A tryptophan, the only one in the target, sits in a loop at this binding site, in the company of a tyrosine, a proline and a methionine from nearby helices. The target is a DNA-binding MarR family transcriptional regulator from Desulfobotulus, and the binder is a nanobody. Every structure here, and every gain, loss or tie, is a computed estimate rather than a measurement.

Target: MPSYQNFIVFLLAKANQKAQGVLKRYLKPYGLTPVQGLVLEALYNEATLTAGEIGKRLLLDNATVSGVLERLSEAGWIHKTGDTEDRRVIRVSLTRMAMDHQKMLHGDREKVSQEILAPFSHEERIILKRLLRDLYLENDR

Starting nanobody: QVQLVETGGGLVQPGGSLRLSCTASGFDSDDLLMTWYRQAPGKQRELVAVINRADSAANYTDSVRGRFTISRDNTKNMVYLQMNSLKPEDTAVYYCNVAGSTSWGQGTQVTVSS

Co-folded model of the target and the binder:
Amino acid sequence: MPSYQNFIVFLLAKANQKAQGVLKRYLKPYGLTPVQGLVLEALYNEATLTAGEIGKRLLLDNATVSGVLERLSEAGWIHKTGDTEDRRVIRVSLTRMAMDHQKMLHGDREKVSQEILAPFSHEERIILKRLLRDLYLENDR
Amino acid sequence: QVQLVETGGGLVQPGGSLRLSCTASGFDSDDLLMTWYRQAPGKQRELVAVINRADSAANYTDSVRGRFTISRDNTKNMVYLQMNSLKPEDTAVYYCNVAGSTSWGQGTQVTVSS
Repeated sequence: MPSYQNFIVFLLAKANQKAQGVLKRYLKPYGLTPVQGLVLEALYNEATLTAGEIGKRLLLDNATVSGVLERLSEAGWIHKTGDTEDRRVIRVSLTRMAMDHQKMLHGDREKVSQEILAPFSHEERIILKRLLRDLYLENDR
Repeated sequence: QVQLVETGGGLVQPGGSLRLSCTASGFDSDDLLMTWYRQAPGKQRELVAVINRADSAANYTDSVRGRFTISRDNTKNMVYLQMNSLKPEDTAVYYCNVAGSTSWGQGTQVTVSS
């Protein structure tokens, strides 16, 4: 195996590419991209968020958030409204259709995890998730 | 104006089959999510199945998985629900919907009783 294929950046990129492919397949029935799915997950966790807050939660730039919200609004997943205190601020909430899909999408998220992690034992899955969290978090132990 | 017409319901015995049809009109996008919901007496409307026009990829609520099959005919804007191995708990009025629509059809009654 070429030495660059053991490089951690290559390993992470290819693992993510595979994981994204699994997620895309499970999201096909809804017409959602992975980033659209993440925005919905943030809104399922917090009933309303501003566009700025979504960007902060998901580490996405303003242009990406704006495009994702437009597509989700057009597809009937979210409402965009002016904030009650400042109408220049875009506030985002789930539609009834989106709320109706929460349980099915949660089940899909679990299935995506099980498919990605299928090669690994229970203990390996715990360790892998811990190491990945440690890798992207700037936390003390 | 979005219009939805559901047909194909009826009375069947447990273990029987029905095929529901939905004609959707009055919208101008082919990329819309199409769904089947059902509402049993005294209960809220619940999601049953979903299909994306572009991929014909489908998903189902757990209570119907393996028994129901959603499909669509993109050339006719029709959505179908093939219901096999029907159970008394499937008794409900079935509705189709197009994502983003607040309009609903009259639904079609499915009654599963011996």

Numbering runs sequentially along each chain, without an antibody scheme. Each round makes substitutions in the template, the best nanobody so far, and is compared with it.

Q: What does N52→D do in CDR2?

A: N52 hydrogen-bonds to the backbone of the target's K28 and meets P29 through both packing and a backbone-to-backbone hydrogen bond. The variant scores far below the template. No reliable binding pose emerges. Aspartate has asparagine's shape but no side-chain hydrogen to donate, and its charge may be unwelcome beside backbone oxygens.

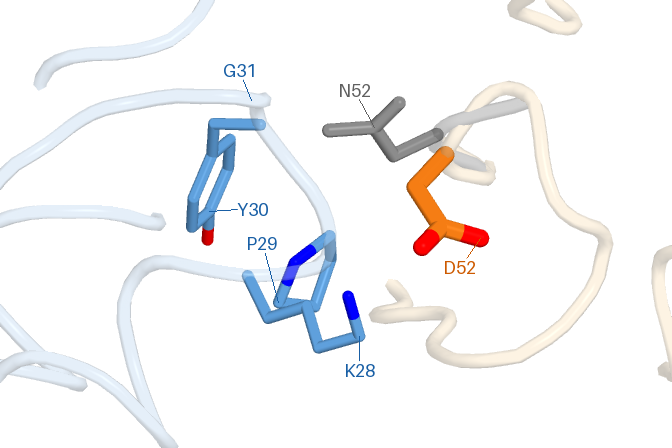
N52→D near the target's K28, P29 and Y30, with the old side chain gray, the new one orange and target residues blue. Dashes in these pictures mark polar contacts in a single prediction; the discussion ignores those that don't recur across predictions.

Q: How about A57→E + A58→N + A99→V?

A: In CDR2, A57 rests on the target's K28 and P29 while A58 grazes P29; in CDR3, A99 lies against the target's M97. Computed binding goes down sharply. The nanobody shifts: E57 forms a salt bridge with the target's K111, V99 reaches Y30, W77 and H101, and N58 finds no lasting partner. Despite further new contacts, the binder's L33, Y37 and L47 lose their packing on W77, D100 and H101, respectively, which may be the greater cost.

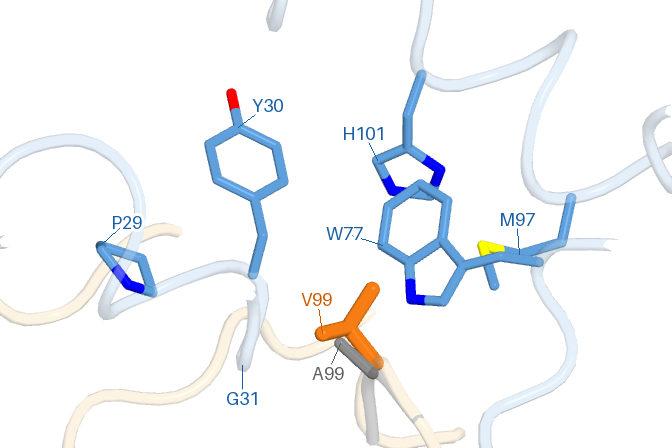
A99→V near the target's Y30, W77, M97 and H101, with the old binder laid onto the new pose.

Q: And A58→L alone?

A: This alanine only brushes the target's P29. The predicted effect is strongly negative, and the nanobody has no dependable placement. So light a contact doesn't explain the loss, though leucine might disturb the shape of CDR2.

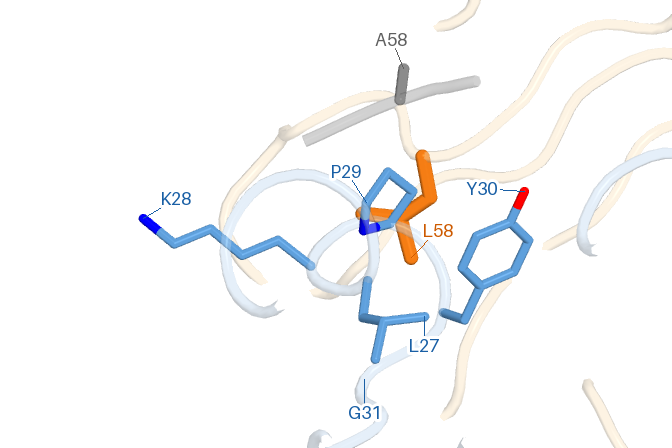
A58→L near the target's K28, P29 and Y30, with the variant laid onto the earlier pose.

Q: What happens with D55→P?

A: D55, also in CDR2, just skims the target's K28. Computed binding is about unchanged, so the template stays. Proline does settle against the lysine, but neither that contact nor the lost charge appears to matter much.

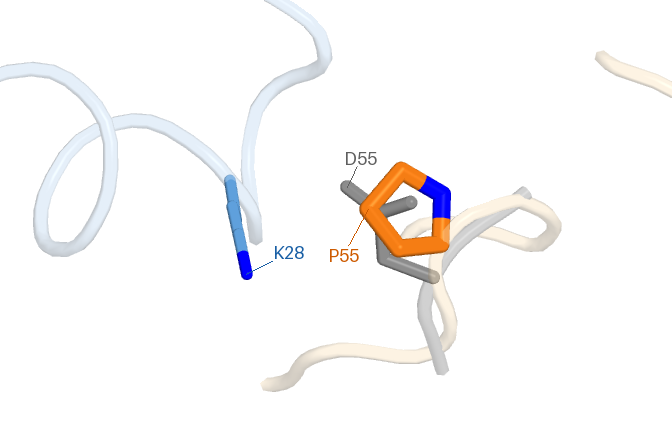
D55→P beside the target's K28.

Q: What comes of L33→Y + D55→E + G100→S?

A: L33 in CDR1 lies against the target's Y30 and W77. D55 skims K28, and the binder's G100 in CDR3 brushes A75, G76 and M97. This combination scores below the template. Y33 keeps W77 and hydrogen-bonds to the target's H101 but gives up Y30; E55 holds nothing steadily, and S100 grazes E74 and A75. Losing Y30 is a plausible cause, though the three substitutions can't be separated.

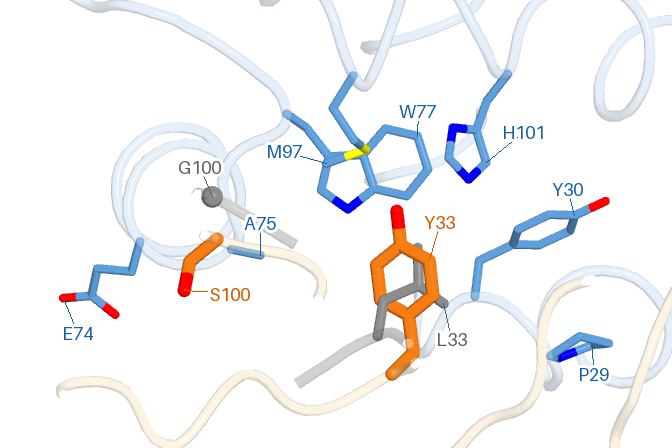
L33→Y and G100→S near the target's Y30, A75, W77 and H101.

Q: How does L33→I fare?

A: The leucine on the target's Y30 and W77 is swapped for its isomer. Computed binding goes up, and this becomes the template. I33 keeps both rings and also touches the target's M97. Isoleucine branches closer to the backbone, which may fit this hydrophobic patch more snugly.

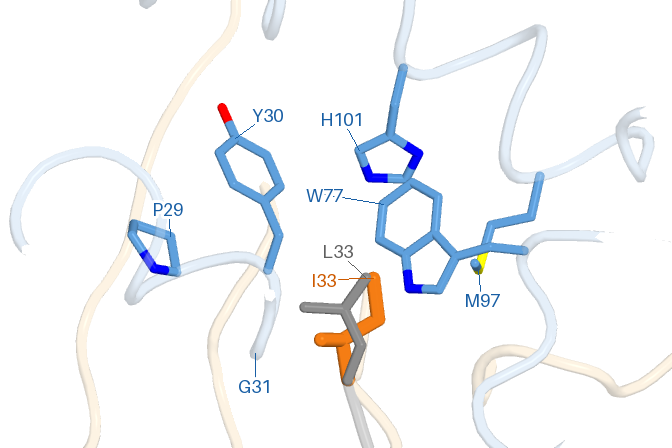
L33→I among the target's Y30, W77 and M97.

Q: What about I33→A + N52→S + A57→E?

A: I33 spans the target's Y30, W77 and M97, while N52 and A57 both meet K28 and P29. The result scores far below the template. Serine preserves the contacts of N52, but A33 reaches only Y30, E57 hardly meets its neighbors, and the framework's Y37 loses its hydrogen bond to the target's D100. Thinner packing is the likely problem, without any one substitution being singled out.

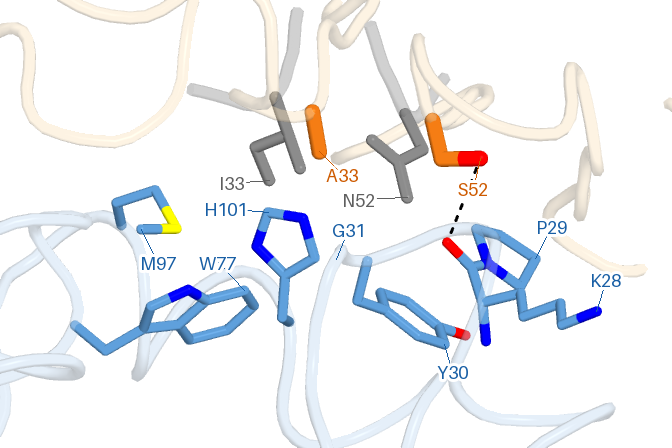
I33→A and N52→S near the target's K28, P29, Y30 and W77.

Q: How does CDR2 respond to N52→P + D55→L + A57→L?

A: N52 supplies hydrogen bonds to the target's backbone at K28 and P29, A57 leans on the same pair, and D55 skims K28. The predicted effect is heavily negative, with no convincing pose. Proline can donate no hydrogen bond and constrains the loop, although the leucines could contribute too.

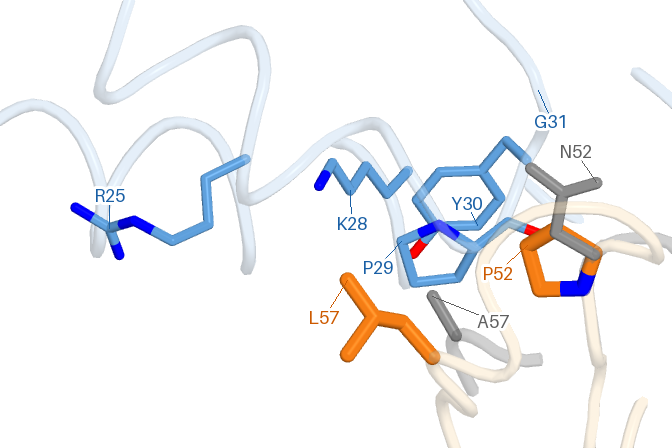
N52→P and A57→L near the target's K28 and P29, with the variant laid onto the earlier pose.

Q: What follows from D30→N + D55→V + A99→G?

A: D30 in CDR1 has no stable partner, D55 skims the target's K28, and A99 rests on its M97. The predicted effect is positive, and all three carry forward into the template. N30 and V55 make no lasting contact, while G99 only brushes the target's A75, G76 and M97. The contacts don't explain the gain. Shedding two negative charges or freeing CDR3 might help, but neither is tested in isolation.

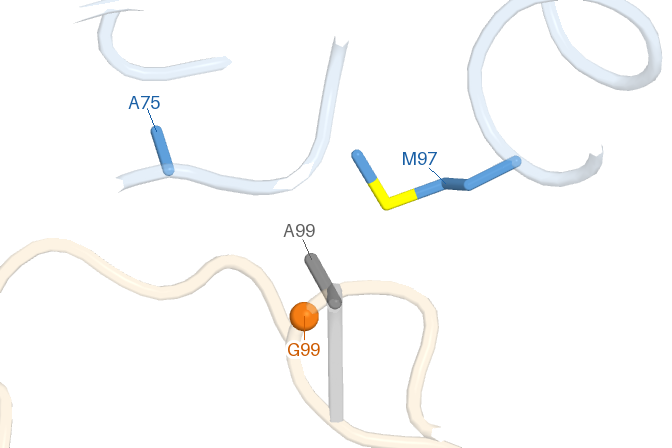
A99→G beside the target's A75 and M97.

Q: Where does L32→Y + I51→F + A58→L lead?

A: L32 in CDR1 now sits on the target's A75, while I51 and A58 in CDR2 graze P29. Computed binding drops steeply, and no trustworthy pose is found. A58→L did the same alone, so it may be enough here, leaving the two aromatic substitutions hard to judge.

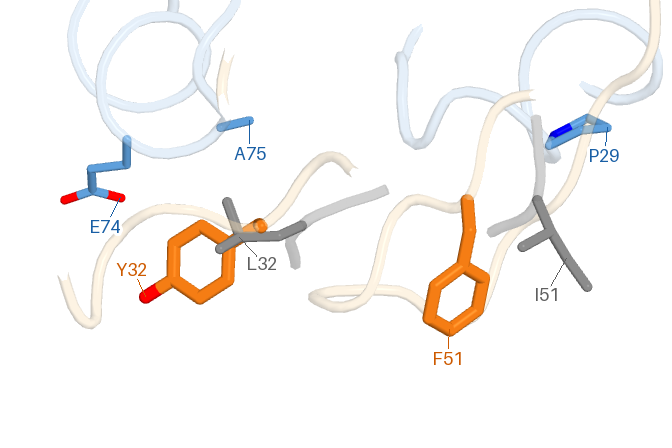
L32→Y and I51→F near the target's P29, E74 and A75.

Q: What does I33→L do in this template?

A: I33 still touches the target's Y30, W77 and M97. Leucine scores below it. L33 meets all three and H101 as well, so simply reaching M97 cannot be isoleucine's advantage. The shape of the fit probably matters more than the number of neighbors.

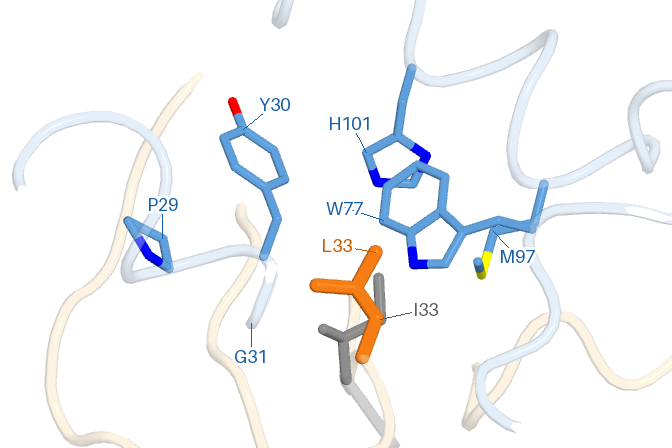
I33→L among the target's Y30, W77, M97 and H101.

Q: And I33→F?

A: A ring replaces the branched side chain lying on the target's Y30, W77 and M97. Computed binding goes down a long way. F33 touches W77, M97 and H101 but, like tyrosine earlier, lets go of Y30. The binder's L32 also leaves A75, and Y37 loses its hydrogen bond to D100, suggesting that the bulky ring unsettles the surrounding interface.

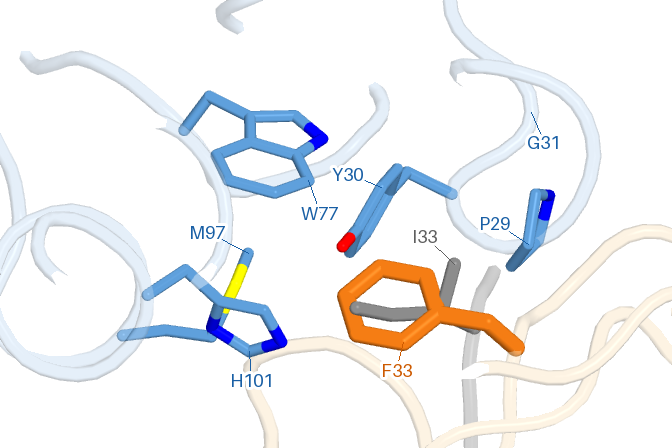
I33→F among the target's Y30, W77, M97 and H101.

Q: What is the effect of D31→Q?

A: D31 in CDR1 has no regular contact with the target. The variant scores about level with the template, which is kept. Glutamine finds no partner either, so removing a negative charge is apparently not useful everywhere.

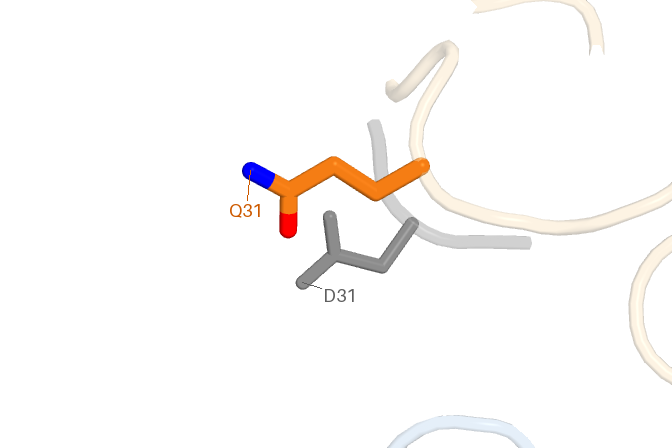
D31→Q, with no target residue close enough to draw.

Q: How does V50→Q + I51→V + G99→Y turn out?

A: V50 in CDR2 nestles against the target's Y30 and H101, I51 grazes P29, and G99 brushes A75, G76 and M97. The predicted effect is strongly negative, and the pose becomes uncertain. A polar glutamine may suit those rings poorly, or tyrosine may crowd the space beside CDR3.

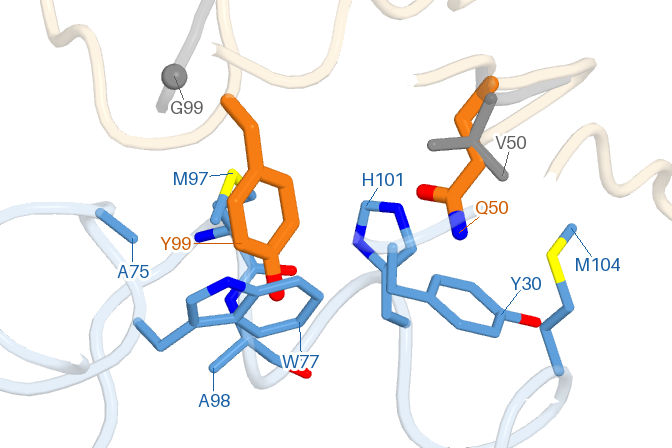
G99→Y and V50→Q near the target's Y30, W77, M97 and H101, with the variant laid onto the earlier pose.

Q: What about L32→H + V50→I + G99→V?

A: L32 covers the target's A75, V50 meets Y30 and H101, and G99 lies lightly by A75, G76 and M97. This variant lands far below the template. I50 adds the target's P29 and V99 rests on M97, but H32 has no steady partner. Meanwhile I33 loses W77 and M97, and N52 loses its backbone bond with P29. Extra bulk may be pushing these anchors away.

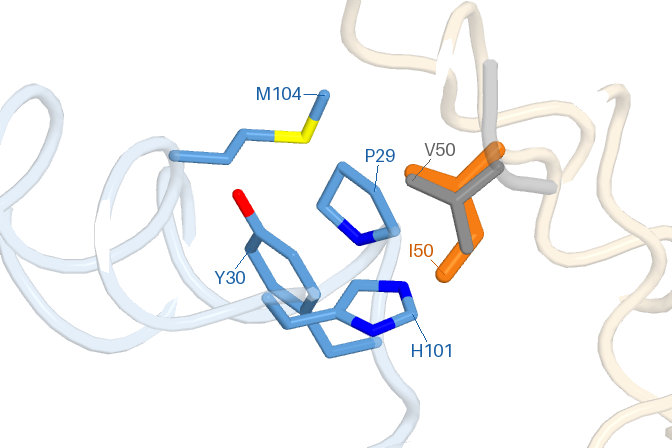
V50→I near the target's P29, Y30 and H101.

The best design overall comes from round nine and carries D30→N + L33→I + D55→V + A99→G. It scores far above the starting nanobody, with a confidently predicted interface.

Final nanobody: QVQLVETGGGLVQPGGSLRLSCTASGFDSNDLIMTWYRQAPGKQRELVAVINRAVSAANYTDSVRGRFTISRDNTKNMVYLQMNSLKPEDTAVYYCNVGGSTSWGQGTQVTVSS

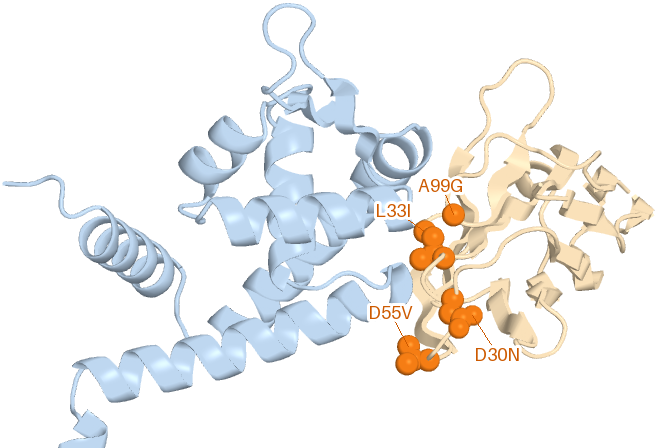
The final complex, with the target pale blue, the binder pale orange and side chains that differ from the start as orange spheres.

What does this target want? The predictions favor a medium-sized, branched hydrophobic side chain at binder position 33, with isoleucine the best of those tried against the target's Y30, W77 and M97. They also favor a neutral hydrogen-bond donor at 52, like the asparagine facing the backbone of K28 and P29.

Around these anchors, the best design sets L32 on the target's A75, V50 on Y30 and H101, and A57 on K28 and P29. Its Y37 hydrogen-bonds to the target's D100 and its N59 to Y30 and D108, while L47 covers H101 and M104; those three binder positions are never varied.

The predictions argue against aromatic rings at binder position 33, aspartate at 52 and leucine at 58. Small residues at 57 and 99 also look safer, although larger ones appear only in combinations. Positions 31 and 55 seem more forgiving.